# Designing a minibinder for a DUF1667 protein

The target is a DUF1667 domain-containing protein from Candidatus Bathyarchaeota archaeon.

Target sequence: MKASEKPHTRTLKLTCIACPLGCKIKLLVKDSEVLSIEGNRCPRGAVFAQSEINPRRTLITVLKVNGGDLPVVSVKTSKPIPKDLIPKAMKDLSKVIVEAPVRAGDTIVKNLLGLEVDVVATRDVEKI

Starting binder: SFFPFLNGKNGIMQQVVRPPDDDPHKMEINIFVKGKNAKRDYRKLSRLAKKLKKQGKSAEEIMDALADEVARIMRQ

Predicted structure:
Amino acid sequence: MKASEKPHTRTLKLTCIACPLGCKIKLLVKDSEVLSIEGNRCPRGAVFAQSEINPRRTLITVLKVNGGDLPVVSVKTSKPIPKDLIPKAMKDLSKVIVEAPVRAGDTIVKNLLGLEVDVVATRDVEKI
Amino acid sequence: SFFPFLNGKNGIMQQVVRPPDDDPHKMEINIFVKGKNAKRDYRKLSRLAKKLKKQGKSAEEIMDALADEVARIMRQ
Repeated sequence: MKASEKPHTRTLKLTCIACPLGCKIKLLVKDSEVLSIEGNRCPRGAVFAQSEINPRRTLITVLKVNGGDLPVVSVKTSKPIPKDLIPKAMKDLSKVIVEAPVRAGDTIVKNLLGLEVDVVATRDVEKI
Repeated sequence: SFFPFLNGKNGIMQQVVRPPDDDPHKMEINIFVKGKNAKRDYRKLSRLAKKLKKQGKSAEEIMDALADEVARIMRQ
């Protein structure tokens, strides 16, 4: 007869790189939520540990431009997004073609992947 | 697997993936090139990106320089 209950939590071990102390941090995690953090000696260690479980990144890329003095425009996500969603974000963005002119700060894509994050231009592209 | 987005058979795509704390060890620069000159174009863009990163340029500065170089390649 097997015991029917296993914790759906897990323990992760990290070495903190946020400061020179190099603390060995132990995390108790449930469904991508940090339940406890041990071993950090400063608040930066706790912040580091949380970011390593669910890393978020600003994606900076280029999109194709029609009718511009450049064939592409640089863009970025308005906020960091989950790193594991970057391949899906790139797939959606690869379909986007922007019409010149473009101004830095222009919103090119709204609500990327339903994340409440926009994709905004980071430079100007003039119309030709 | 995710770059059928390159219109037609030739194309260049770049990305920079930047952490919120701006740790340069976590900044990733990815360059994807498809076409008959792919090796040449990749090497040129990759060397430029590496040079600029070594100089401490920001992700935005690197991407703008790469975009300018892509424009020169595409006008050939």

All structures and outcomes here come from computational predictions, not from measurements.

## 1. V16I

The binder's V16, in its first strand, shares a backbone hydrogen bond with target I60. What does isoleucine do here?

Prediction: The edit is expected to help and enters the working design. I16 keeps the bond and adds side-chain contact with I60, which may explain the gain.

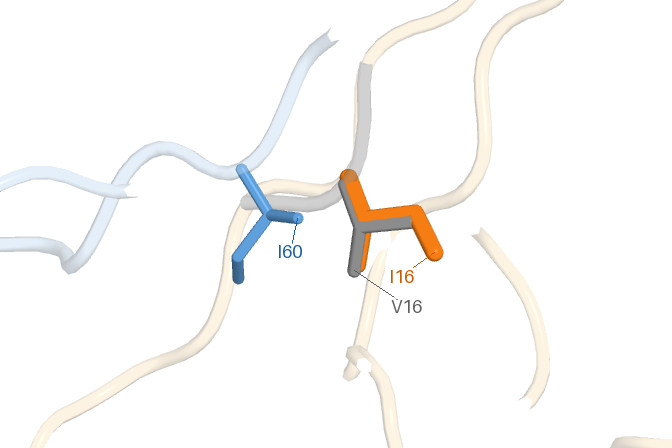
V16I beside target I60, with the old side chain gray, the new one orange and the target blue. These views use one predicted model apiece and draw its polar contacts as dashes; the description keeps to bonds found in a majority of the models.

## 2. L6F + Q14V

Binder loop residue L6 has no steady partner, while Q14 bonds through backbone to target T61 and touches V62. How do more hydrophobic replacements fare?

Prediction: Together they should help, and both are kept. F6 reaches target K64 and V72, while V14 preserves glutamine's contacts. Either the added packing or valine's preference for strands could be responsible.

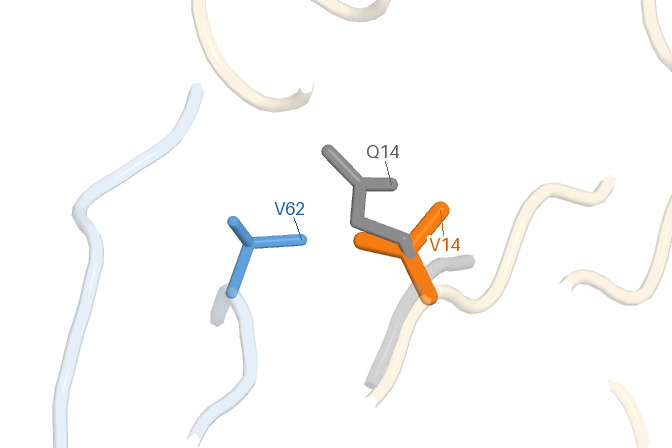
Q14V beside target V62.

## 3. M63Y

M63, in the binder's second helix, rests against target I60, T61 and V62. What happens with tyrosine?

Prediction: This is expected to hurt badly and is dropped. Y63 trades target V62 for S74, while binder V14 loses V62 and binder D64 loses its hydrogen bond to S74. The rigid, polar-tipped ring probably fits this hydrophobic spot less well than methionine.

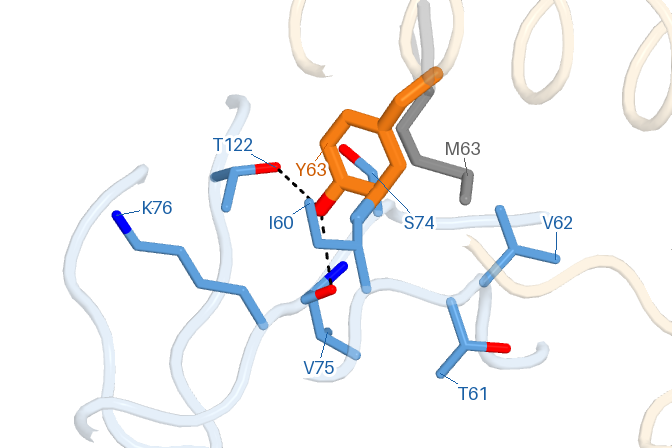
M63Y among target I60, T61, V62 and S74.

## 4. R18T + M74F

Binder R18 pairs with the backbone of target T58, near the like-charged K76. Binder M74 touches target P71. Does replacing both matter?

Prediction: Little change is expected, so neither is kept. T18 retains the pairing without the charge, but F74 loses P71, so gains and losses may cancel.

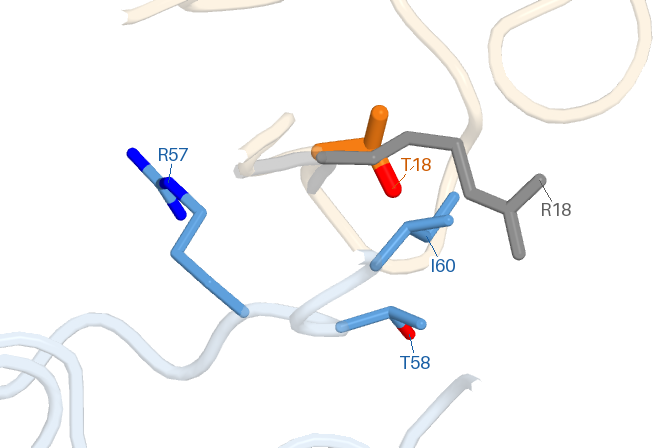
R18T near target R57, T58 and I60.

## 5. F2Q + D68A + V70M + A71F

Binder F2 touches target M90, D68 forms a salt bridge with target R123, V70 grazes target V72, and A71 meets target P71. What is the combined effect?

Prediction: The variant looks neutral and is set aside. Q2 loses M90 and A68 loses the bridge, while M70 grazes target V62 and F71 stays on P71. Neither lost contact seems essential in this combination.

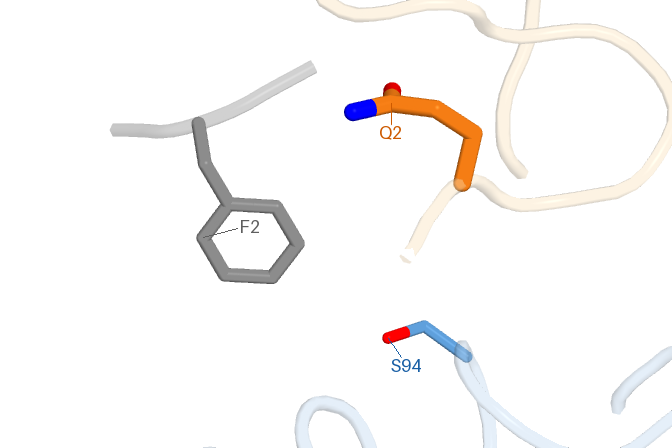
F2Q near target S94, with the old binder overlaid on the new pose.

## 6. F2Y + M63Q

Binder F2 lies against target M90, and M63 against target I60, T61 and V62. What do more polar side chains do?

Prediction: The pair is expected to hurt and is discarded. Y2 adds target K91 and S94, while Q63 hydrogen-bonds to the T61 backbone but loses V62. An amide in a hydrophobic spot is a plausible cause, though neither edit is isolated.

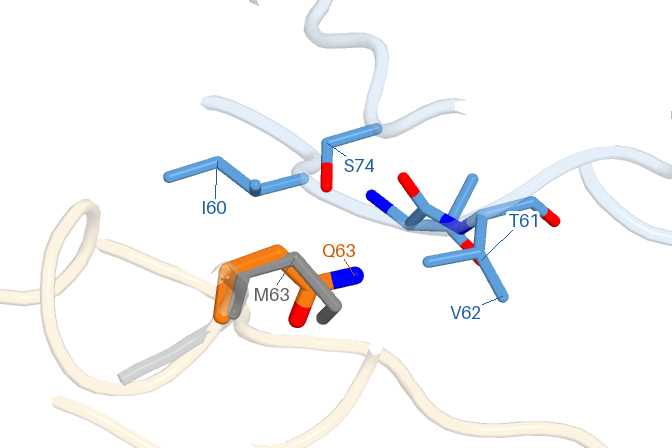
M63Q among target I60, T61, V62 and S74.

## 7. F5I + I16V + F32V + A59G

Binder F5 and F32 lack steady target contacts. I16 pairs with and leans on target I60, which binder A59 only brushes. What follows from shrinking all four?

Prediction: Expect this set to help; all four carry forward. I5 settles against target V62, L63, K64 and V72, and binder P4 gains target L63 and M90. The other edited positions keep their contacts, or lack of them. Better seating of the loop may explain the gain, but no single edit can be credited.

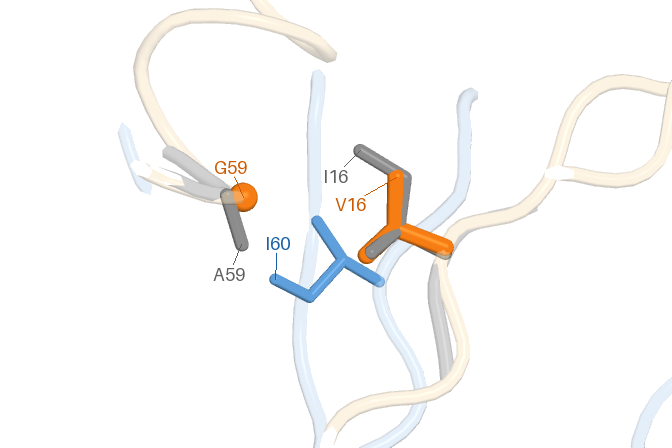
I16V + A59G around target I60.

## 8. P20G + A71S

Binder P20 sits against target P80, and A71 against target P71. How do glycine and serine compare?

Prediction: They should make little difference and are not adopted. G20 only skims P80, while S71 holds P71. The contact between the two prolines appears dispensable.

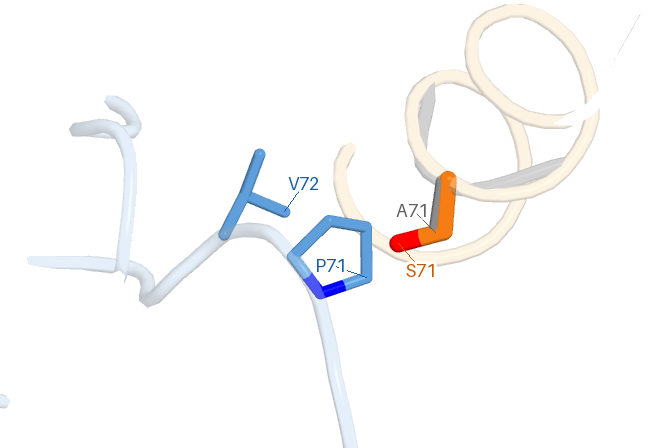
A71S beside target P71 and V72.

## 9. F6H

In the working design, F6 now only grazes target K64. What does a more polar ring do?

Prediction: No real change is expected, and F6 stays. H6 lightly touches target K64 and S94, suggesting a peripheral position in this design.

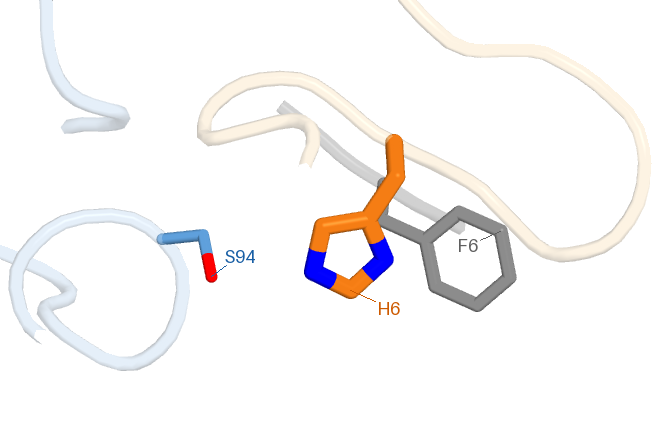
F6H near target S94.

## 10. I5S + E60H + D68L + V70S

Binder I5 covers the patch around target V62. E60 and D68 form salt bridges with target K76 and R123, and V70 skims target V72. How does this exchange fare?

Prediction: It is expected to hurt severely and is rejected. S5 and S70 have no steady partners, and both bridges vanish, although H60 hydrogen-bonds to target T122. Losing hydrophobic packing and charge pairing together is the likely cost.

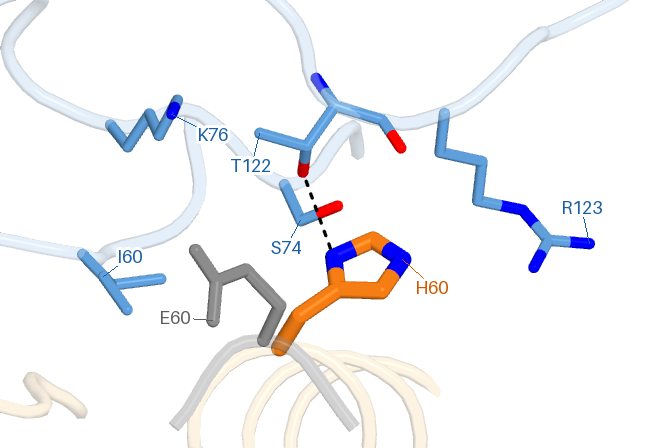
E60H among target I60, K76, T122 and R123.

## 11. F2N + F3M + G59N + R75V

Binder F2 now rests on target K91. F3, G59 and R75 lightly touch target S94, I60 and the D69–P71 loop, respectively. What happens when all four change?

Prediction: These edits should hurt greatly, and none is kept. The binder takes a different pose, with N2 against target I97 and V75 against target P71. The contacts do not reveal which edit moves it.

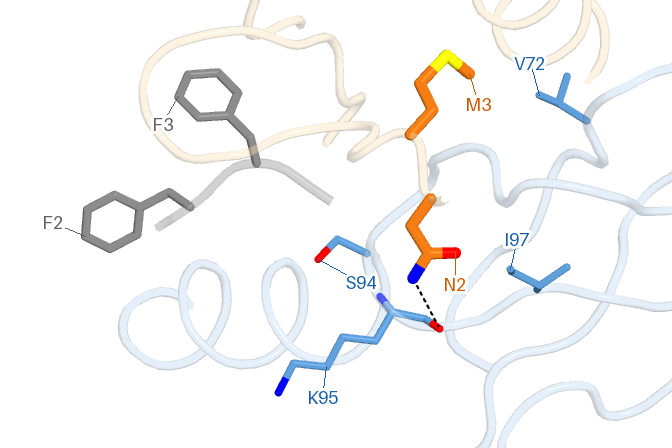
F2N + F3M near target V72, S94, K95 and I97, with the old binder overlaid on the new pose.

## 12. E28D

E28, in the binder's second strand, forms a salt bridge with target K83. Does the acid's length matter?

Prediction: The edit is expected neither to help nor to hurt, and E28 remains. The shorter D28 loses the bridge, which therefore seems to contribute little.

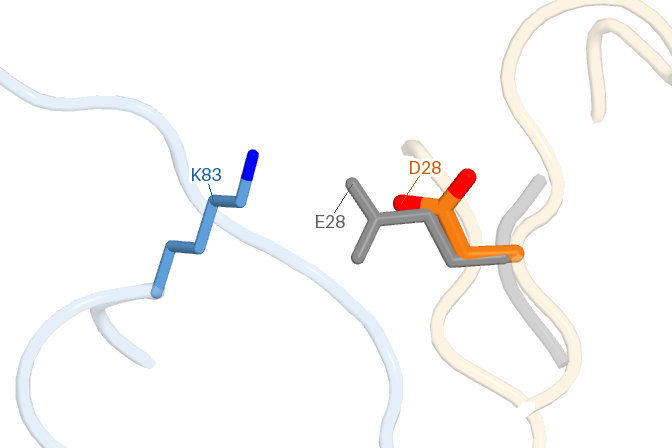
E28D near target K83.

## 13. K26E + A71L

Binder K26 brushes target R57, and A71 contacts target P71. What do a charge reversal and a larger side chain bring?

Prediction: They are expected to hurt and are left out. Both positions keep their partners, but binder D64 loses a backbone bond to target R123, and binder M74 leaves target V72. The cause is unclear, since variant 5 tolerates phenylalanine at position 71.

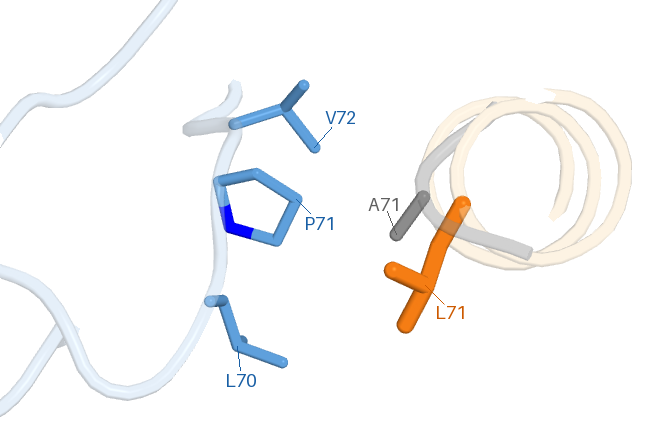
A71L beside target L70, P71 and V72.

## 14. I5Y + V17I + R18E + D64F

Binder I5 covers the target's V62 patch, V17 touches target R57 and I86, R18 pairs with target T58, and D64 hydrogen-bonds to target S74 and R123. What is the net result?

Prediction: The expected effect is about nil, so the working design stands. Y5 disengages, I17 keeps valine's partners, E18 adds target I60, and F64 swaps hydrogen bonds for packing against target T122 and R123. Placing an acid near target K76 may offset the losses.

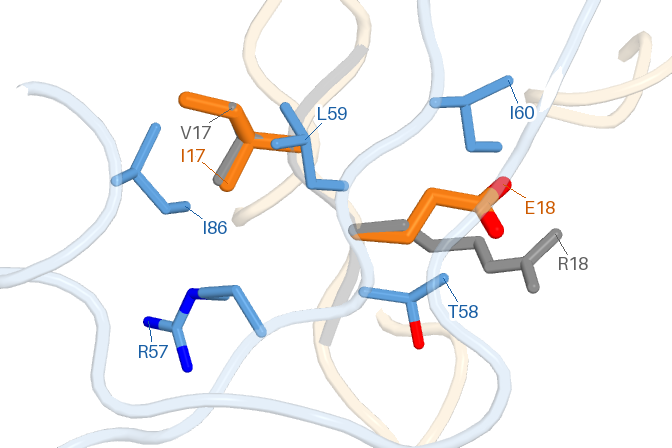
V17I + R18E beside target R57, T58, I60 and I86.

## 15. S1T + K26Q

Binder S1 makes a backbone hydrogen bond to target S94, and K26 skims target R57. How do these polar swaps fare?

Prediction: They look neutral and are not retained. T1 loses the bond and Q26 still skims R57, suggesting that neither position anchors the binder.

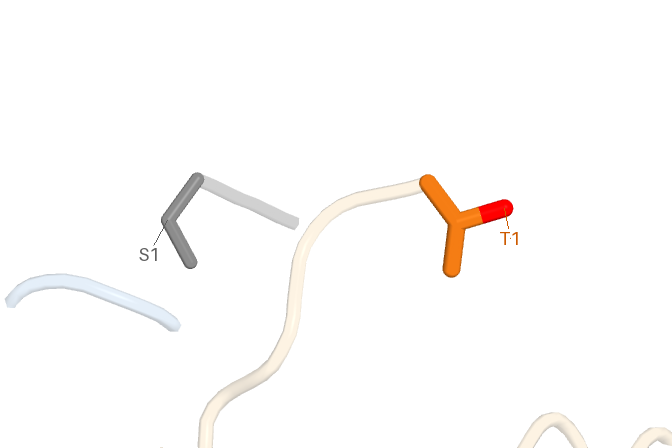
S1T, with the old binder overlaid on the new pose and no target residue close enough to draw.

## 16. Q15R + V16W + V17W + R18H

Binder Q15 touches target L59, and V17 touches target R57 and I86. V16 and R18 pair with the backbone of target I60 and T58. What does rewriting this stretch do?

Prediction: Expect it to hurt heavily; it is dropped. The pose shifts and both backbone pairings disappear. R15 reaches I86, but the other three only graze the target. The tryptophans may be too bulky for the strands to meet.

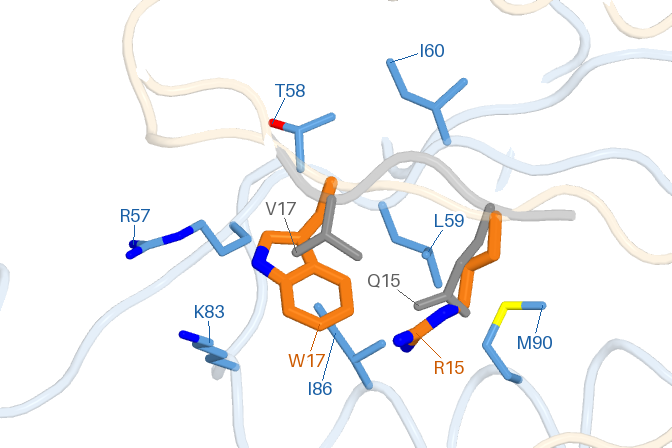
Q15R + V17W near target R57, T58, L59 and I86.

## 17. V16I + V17L + R18E + R72K

Binder V16 and R18 pair with target I60 and T58, V17 meets target R57 and I86, and R72 has no steady partner. How does this version fare?

Prediction: It should perform about as well as the working design, which stays. Both pairings survive, L17 adds target L59, and E18 adds I60. The strand seems to accommodate moderately sized aliphatic residues.

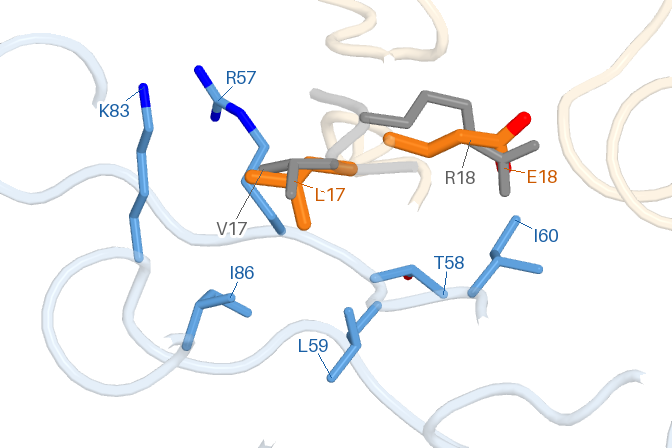
V17L + R18E beside target R57, T58, L59, I60 and I86.

## 18. V16A + D64E

Binder V16 pairs with and leans on target I60, while D64 hydrogen-bonds to target S74 and R123. What if one shrinks and the other lengthens?

Prediction: No clear effect is expected, and neither is adopted. A16 keeps both interactions, and E64 forms a salt bridge with R123. Binder M63 loses target T61 and V62, but binder A67 picks up V62, perhaps compensating.

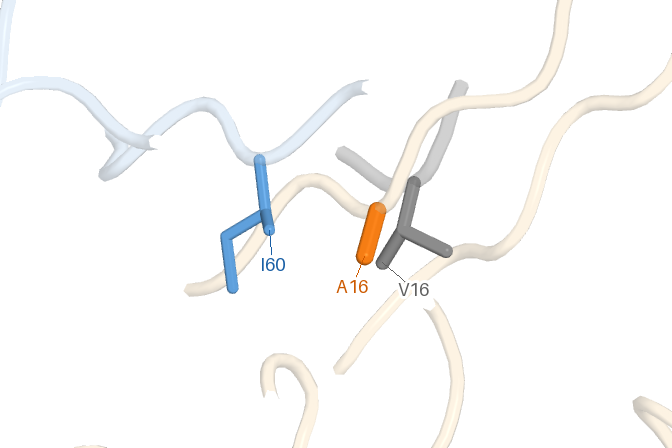
V16A beside target I60.

## What this target wants from a binder

The best design is variant 7, predicted to be far better than the start. It carries F5I + L6F + Q14V + F32V + A59G, with position 16 back to valine.

Final binder: SFFPIFNGKNGIMVQVVRPPDDDPHKMEINIVVKGKNAKRDYRKLSRLAKKLKKQGKSGEEIMDALADEVARIMRQ

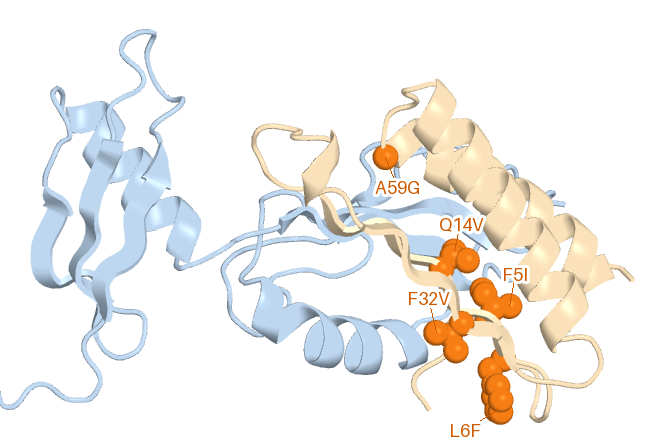
The final complex, with the target pale blue, the binder pale orange and side chains that differ from the start as orange spheres.

The predictions favor a binder strand with backbone bonds from positions 14, 16 and 18 to target T61, I60 and T58. Valine suits 14, small or medium aliphatic residues suit 16, and valine, isoleucine or leucine suits 17. Position 18 accepts either charge.

They also favor hydrophobic cover around target I60, V62 and V72, supplied by isoleucine at binder position 5 and methionine at 63. Acids at binder positions 60 and 68 complement target K76 and R123, although the latter bridge, like the contacts of I5, can be lost in some combinations. Binder positions 1, 6, 20 and 28 tolerate the replacements tried in the final design.

The predictions argue against tyrosine, and probably glutamine, at binder position 63. On evidence from combined edits, they also disfavor crowding the strand with tryptophans, changing positions 2, 3, 59 and 75 as in variant 11, and stripping away the loop packing and both helix salt bridges at once.